Biochemist: The target is a Ruminococcus Smr/MutS family protein: MSSGIIEIDLKGMRTEEAKEAIDQQLSRMSGSDYRLRVFHGLDKGINIRDMIYDEYTYGQHPRIIRVEHGWNGGITELVLKDY

The starting design is a 94-residue minibinder: MSVDNLDDLIELADFLAEIAAQFRAADGDDAAIAEIIGIPEHERRQGQVLDAFSRLRRKEARGELSPAQRALWEFMSDVSDEINEHYRDYLRRQ

Predicted starting complex, target first:
Amino acid sequence: MSSGIIEIDLKGMRTEEAKEAIDQQLSRMSGSDYRLRVFHGLDKGINIRDMIYDEYTYGQHPRIIRVEHGWNGGITELVLKDY
Amino acid sequence: MSVDNLDDLIELADFLAEIAAQFRAADGDDAAIAEIIGIPEHERRQGQVLDAFSRLRRKEARGELSPAQRALWEFMSDVSDEINEHYRDYLRRQ
Repeated sequence: MSSGIIEIDLKGMRTEEAKEAIDQQLSRMSGSDYRLRVFHGLDKGINIRDMIYDEYTYGQHPRIIRVEHGWNGGITELVLKDY
Repeated sequence: MSVDNLDDLIELADFLAEIAAQFRAADGDDAAIAEIIGIPEHERRQGQVLDAFSRLRRKEARGELSPAQRALWEFMSDVSDEINEHYRDYLRRQ
């Protein structure tokens, strides 16, 4: 595990498809993975960003401790562990 | 930020275009790319970019988007996608 960060590209997906993809990816992540970096873009991807903040904050998912914005607005980070 | 002020939108578009140009000039040089990524203004500007995209989307839904606003929106969207491909390529090399 060179980084413990998993990337997923959701650009162009409908919000419902994006949520399913995130949940599926989370179920495959190991105990040494600490971050899921989501590339969703800014055009239609704002809907995906909003869904992530609505669905994965405040302990709404058992593996996620918080959601952070990424390096830019087309990227959102789901944090599984603090190191 | 007001998307009805085209000078403000153009200034944001110029910011994004400049970042994309910096990535292209860096041409895969990871040290140069790390400097681009570390520019503090980038974080400040991302809030403005997100706000502009949200406002333009709402104007489109209300049928209030001018041709100039649409052109700038499409340009900024294309440039943002290019920037993210450069960033993603950099991350995969780390």

How does it sit?

Structural biologist: All structures and binding outcomes here are computed, not measured. The binder's Phe23, Ile37, His42, Ile83 and Tyr87 gather around target Trp71, a loop residue. On binder helix 3, Leu50, Phe53 and Arg57 cover the patch around target Leu42 and Ile46. On helix 4, Tyr87 also meets target strand residues Phe39 and Ile75, while Arg88 forms salt bridges with target Glu7 and Asp9.

Biochemist: What comes of the first trial, with serine in place of the binder's Arg57 and aspartate in place of Glu85?

Structural biologist: It is a better predicted binder and becomes the incumbent, the design to build on. Ser57 gives up contacts with target Ile46 and Asn47, while the shorter Asp85 withdraws a negative charge from beside target Asp9. Reduced repulsion may help, though neither swap is isolated.

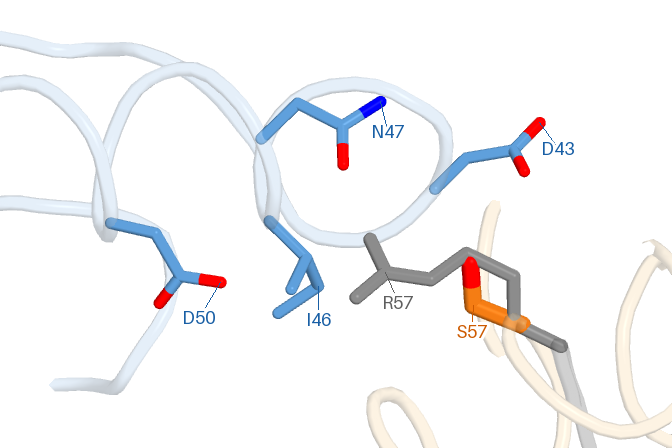
Serine in place of Arg57 near target Ile46 and Asn47, with the old side chain gray, the new orange and target residues blue. Here and below, any dashes link polar atoms that lie close in one sampled model; the text counts only contacts that most of the models share.

Biochemist: And threonine in place of Ser54, with tyrosine in place of Asp81?

Structural biologist: Predicted binding is about level, so the incumbent stays. Tyr81 keeps contact with target Lys11 and adds target Gly41 and Asp43, hydrogen bonding to the latter, without evident benefit. Binder position 54 only grazes target Ile46 either way.

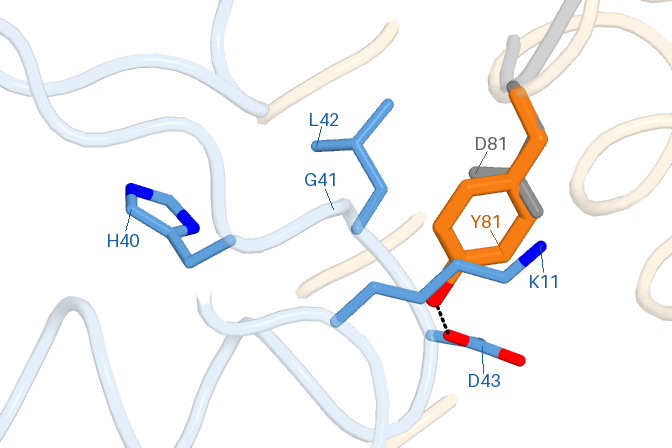
Tyrosine in place of Asp81, near target Lys11, Gly41 and Asp43.

Biochemist: What about histidine in place of both Ser77 and Arg88?

Structural biologist: That is a far poorer predicted binder. Ser77 normally rests against target Asp43, and Arg88 pairs with two target carboxylates. Short, mostly neutral histidine probably cannot sustain those salt bridges, but the variant has no reliable placement to inspect.

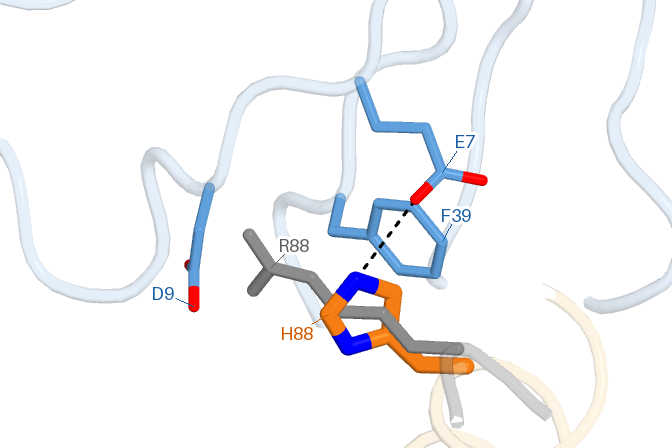
Histidine in place of Arg88, with target Glu7, Asp9 and Phe39.

Biochemist: Tyrosine in place of both Phe23 and Phe53?

Structural biologist: The result is a poorer predicted binder. Both rings keep their target partners: Trp71 for the first, and Leu42, Asp43 and Ile46 for the second. Burying hydroxyls may be costly, though the contacts offer no clear explanation.

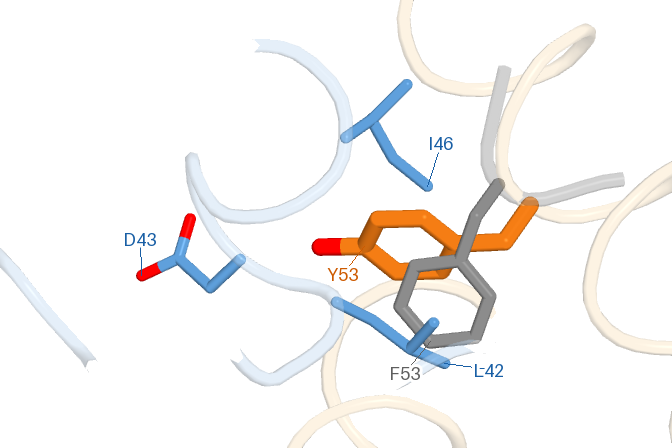
Tyrosine in place of Phe53, beside target Leu42, Asp43 and Ile46.

Biochemist: How do glutamine in place of Leu50 and lysine in place of Leu91 fare?

Structural biologist: They make a poorer predicted binder. Binder position 50 trades contact with target Arg49 for target Gly73. Where Leu91 lies against target Arg37, lysine sets positive charge beside positive charge. Either lost packing or repulsion could be responsible.

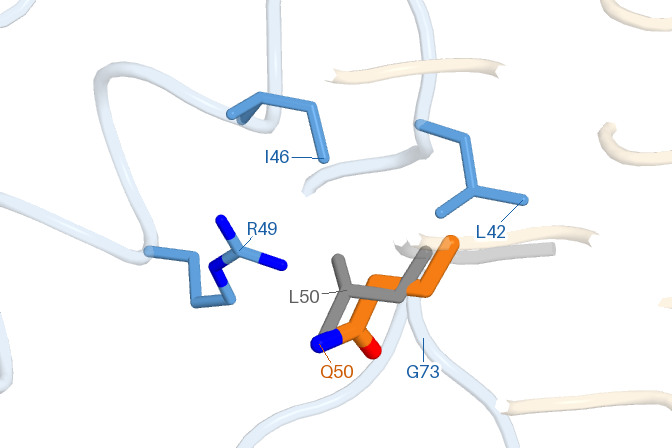
Glutamine in place of Leu50, near target Arg49 and Gly73.

Biochemist: Alanine in place of Tyr87, with histidine in place of Arg88?

Structural biologist: This is a much poorer predicted binder, and its position on the target is uncertain. Alanine removes the ring spanning target Phe39, Trp71 and Ile75, plausibly compounding the loss of arginine's charge.

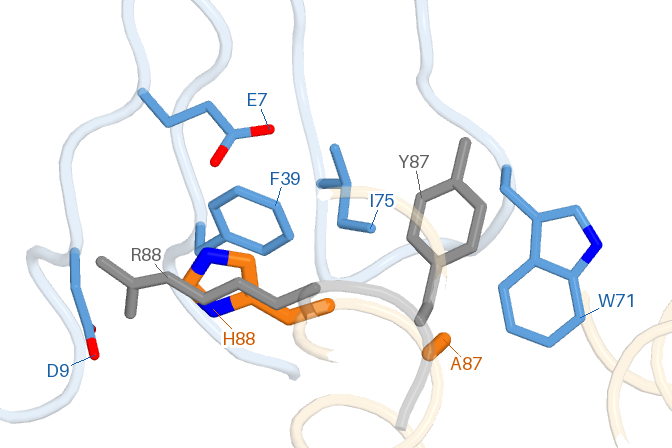
Alanine in place of Tyr87 and histidine in place of Arg88, with target Glu7, Asp9, Phe39 and Trp71.

Biochemist: And tryptophan in place of Tyr87, again with histidine in place of Arg88?

Structural biologist: It too is a far poorer predicted binder, with no dependable docking. A larger ring for the target's Phe39 and Trp71 brings no rescue. All three trials containing His88 fare alike, which casts suspicion on it and leaves tryptophan's own effect unknown.

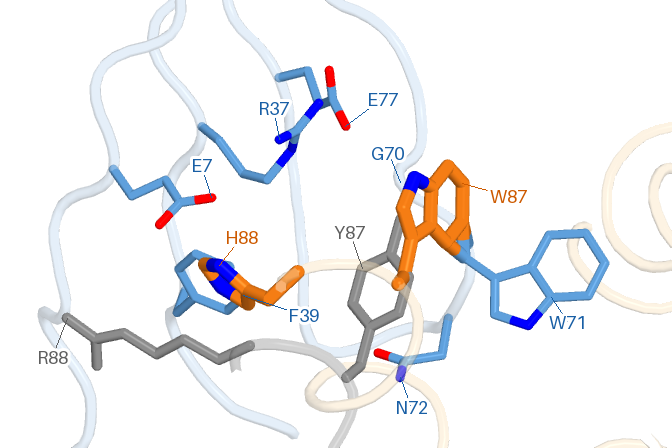
Tryptophan in place of Tyr87 and histidine in place of Arg88, with target Glu7, Phe39 and Trp71.

Biochemist: What of leucine in place of Phe53 and isoleucine in place of Arg88?

Structural biologist: The pair yields a much poorer predicted binder. Ile88 touches target Phe39 and Ile75 but cannot form salt bridges. Leu53 loses target Asp43, and binder Asn84 loses its hydrogen bond to target Asn72. Nonpolar packing seems an inadequate substitute for charge at position 88.

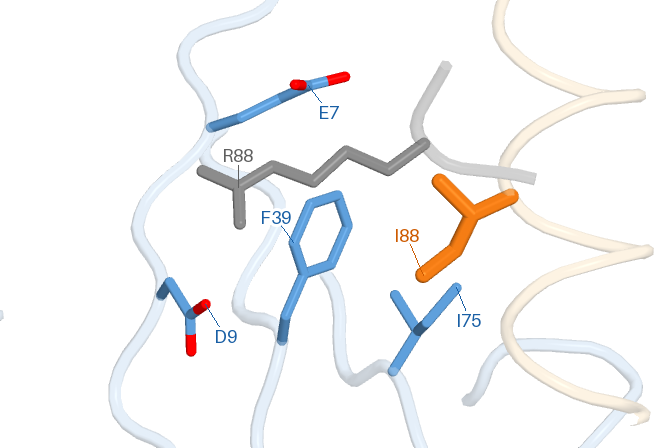
Isoleucine in place of Arg88, near target Glu7, Asp9, Phe39 and Ile75.

Biochemist: Methionine in place of Phe53, with arginine in place of Trp73?

Structural biologist: This design is a better predicted binder, and both swaps carry forward. Trp73 hardly reaches target Asp43, whereas Arg73 forms a salt bridge with it. Met53 retains only target Leu42, which binder Ser80 now also touches. The charge pair is a plausible cause, but methionine may contribute.

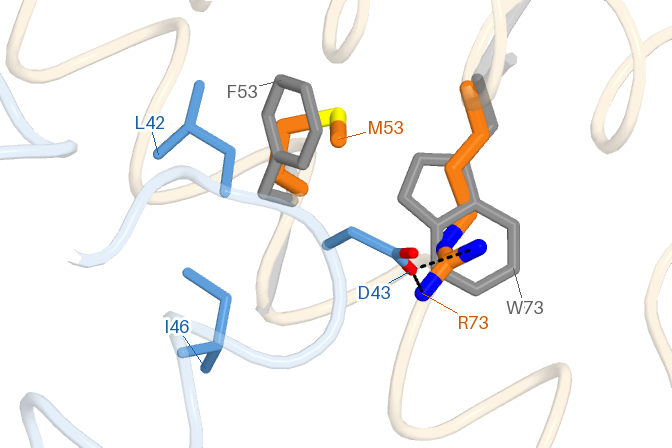
Methionine in place of Phe53 and arginine in place of Trp73, near target Leu42 and Asp43.

Biochemist: How about phenylalanine in place of Gln46 and threonine in place of Ser54?

Structural biologist: Together they give a better predicted binder, the new incumbent. Phe46 keeps glutamine's contact with target Asn72 and adds target Trp71, while Thr54 still just brushes target Ile46. Aromatic packing is the likelier explanation, though the swaps come together.

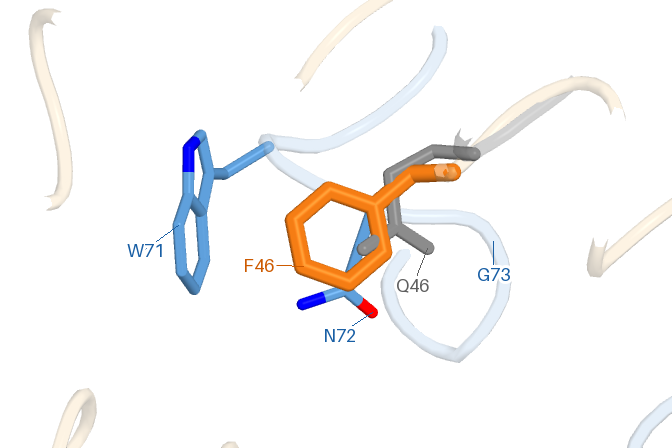
Phenylalanine in place of Gln46, beside target Trp71 and Asn72.

Biochemist: Isoleucine in place of Phe46, with tyrosine in place of Arg92?

Structural biologist: That is a far poorer predicted binder. The incumbent's Arg92 has a salt bridge to target Glu7, which tyrosine forfeits. The isoleucine keeps phenylalanine's partners, but target Trp71 loses its hydrogen bond to binder Ile37's backbone and its contact with binder Ile83. Both swaps may matter.

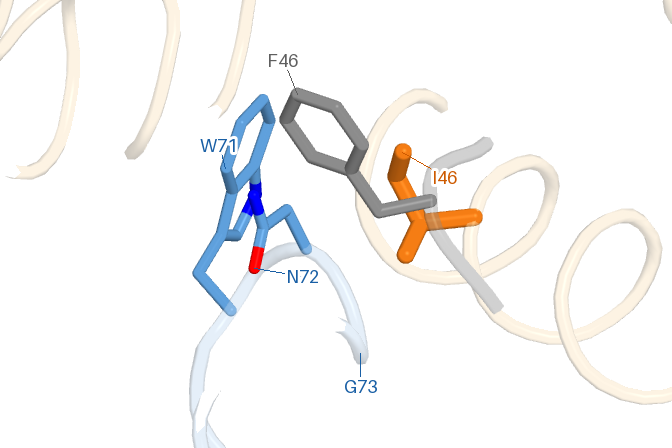
Isoleucine in place of Phe46, beside target Trp71 and Asn72.

Biochemist: And tyrosine in place of Phe46, with lysine in place of Arg88?

Structural biologist: It is a comparable predicted binder, so the incumbent remains. Tyr46 still meets target Trp71 and Asn72. Lys88 loses target Glu7 but keeps a salt bridge to target Asp9 and contact with target Phe39, suggesting that positive charge is the main requirement there.

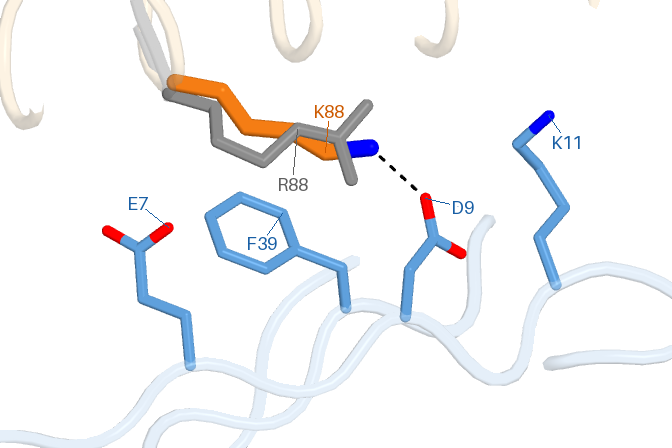
Lysine in place of Arg88, near target Glu7, Asp9 and Phe39.

Biochemist: Leucine in place of Phe23, and asparagine in place of Asp85?

Structural biologist: Predicted binding is essentially unchanged, and neither swap is kept. Leu23 loses steady contact with target Trp71, so that contact may be dispensable. Binder position 85 has no lasting partner either way.

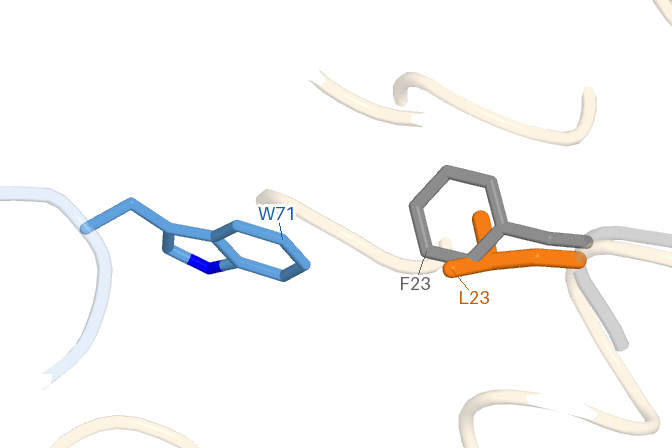
Leucine in place of Phe23, with target Trp71.

Biochemist: What happens with glutamate in place of Arg73 and serine in place of Tyr87?

Structural biologist: A much poorer predicted binder results. Glu73 replaces the salt bridge to target Asp43 with facing negative charges. Ser87 hydrogen bonds to target Trp71 but no longer reaches target Phe39 or Ile75. Repulsion and lost packing could both contribute.

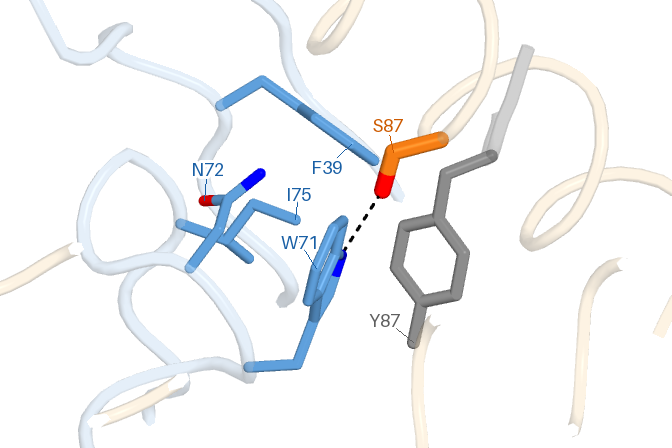
Serine in place of Tyr87, near target Phe39, Trp71 and Ile75.

Biochemist: Tyrosine in place of both Phe23 and Phe46?

Structural biologist: This is a far poorer predicted binder. Both rings keep their partners at the target's Trp71 loop, so the contacts don't explain it. Tyr46 appears in a neutral trial and Tyr23 in another unfavorable one, pointing tentatively to Tyr23 or the combination.

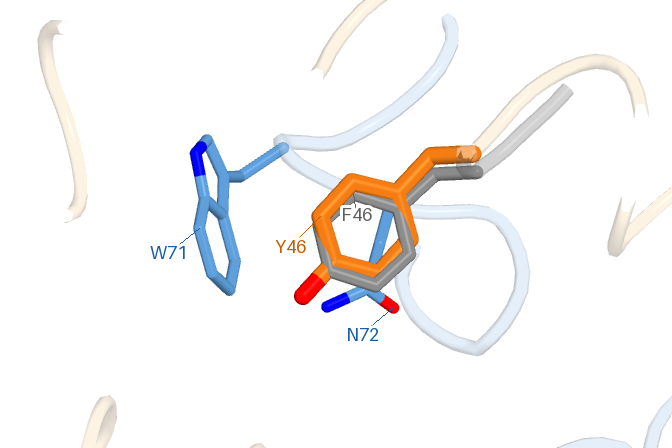
Tyrosine in place of Phe46, beside target Trp71 and Asn72.

Biochemist: And valine in place of Leu50, with serine in place of Tyr87?

Structural biologist: They produce a much poorer predicted binder. Val50 preserves contact with target Arg49 and Gly73, whereas Ser87 and binder Asn84 both lose target Phe39 and Ile75. The missing ring is the likelier cause.

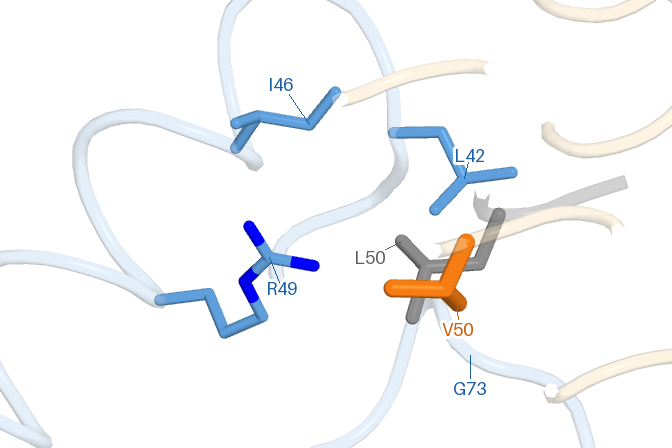
Valine in place of Leu50, near target Arg49 and Gly73.

Biochemist: Which design is best overall?

Structural biologist: The incumbent, a far better predicted binder than the start, with a confidently modelled interface: MSVDNLDDLIELADFLAEIAAQFRAADGDDAAIAEIIGIPEHERRFGQVLDAMTRLSRKEARGELSPAQRALREFMSDVSDEINDHYRDYLRRQ

It carries Phe46, Met53, Thr54, Ser57, Arg73 and Asp85.

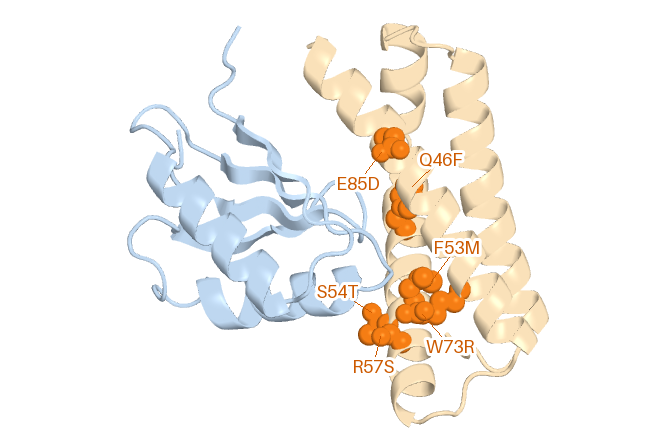
The final complex, target pale blue and binder pale orange, with side chains that differ from the start as orange spheres.

Biochemist: So what does this target want from a binder?

Structural biologist: The predictions favor enclosing target Trp71, using the binder's Ile37, Ile83, an aromatic ring at 46 and Tyr87, which joins Asn84 in covering target Phe39 and Ile75. They favor positive binder charges facing the target's acids: arginine or lysine at 88 for Asp9, arginine at 92 for Glu7, and arginine at 73 for Asp43. Nonpolar Leu50, Met53 and Leu91 round out the binder's surface.

Because swaps come in pairs, each preference is an inference. On the binder, the predictions argue against small residues at 87, uncharged ones at 88, tyrosine at 23, and like charges beside the target's Asp9, Arg37 or Asp43.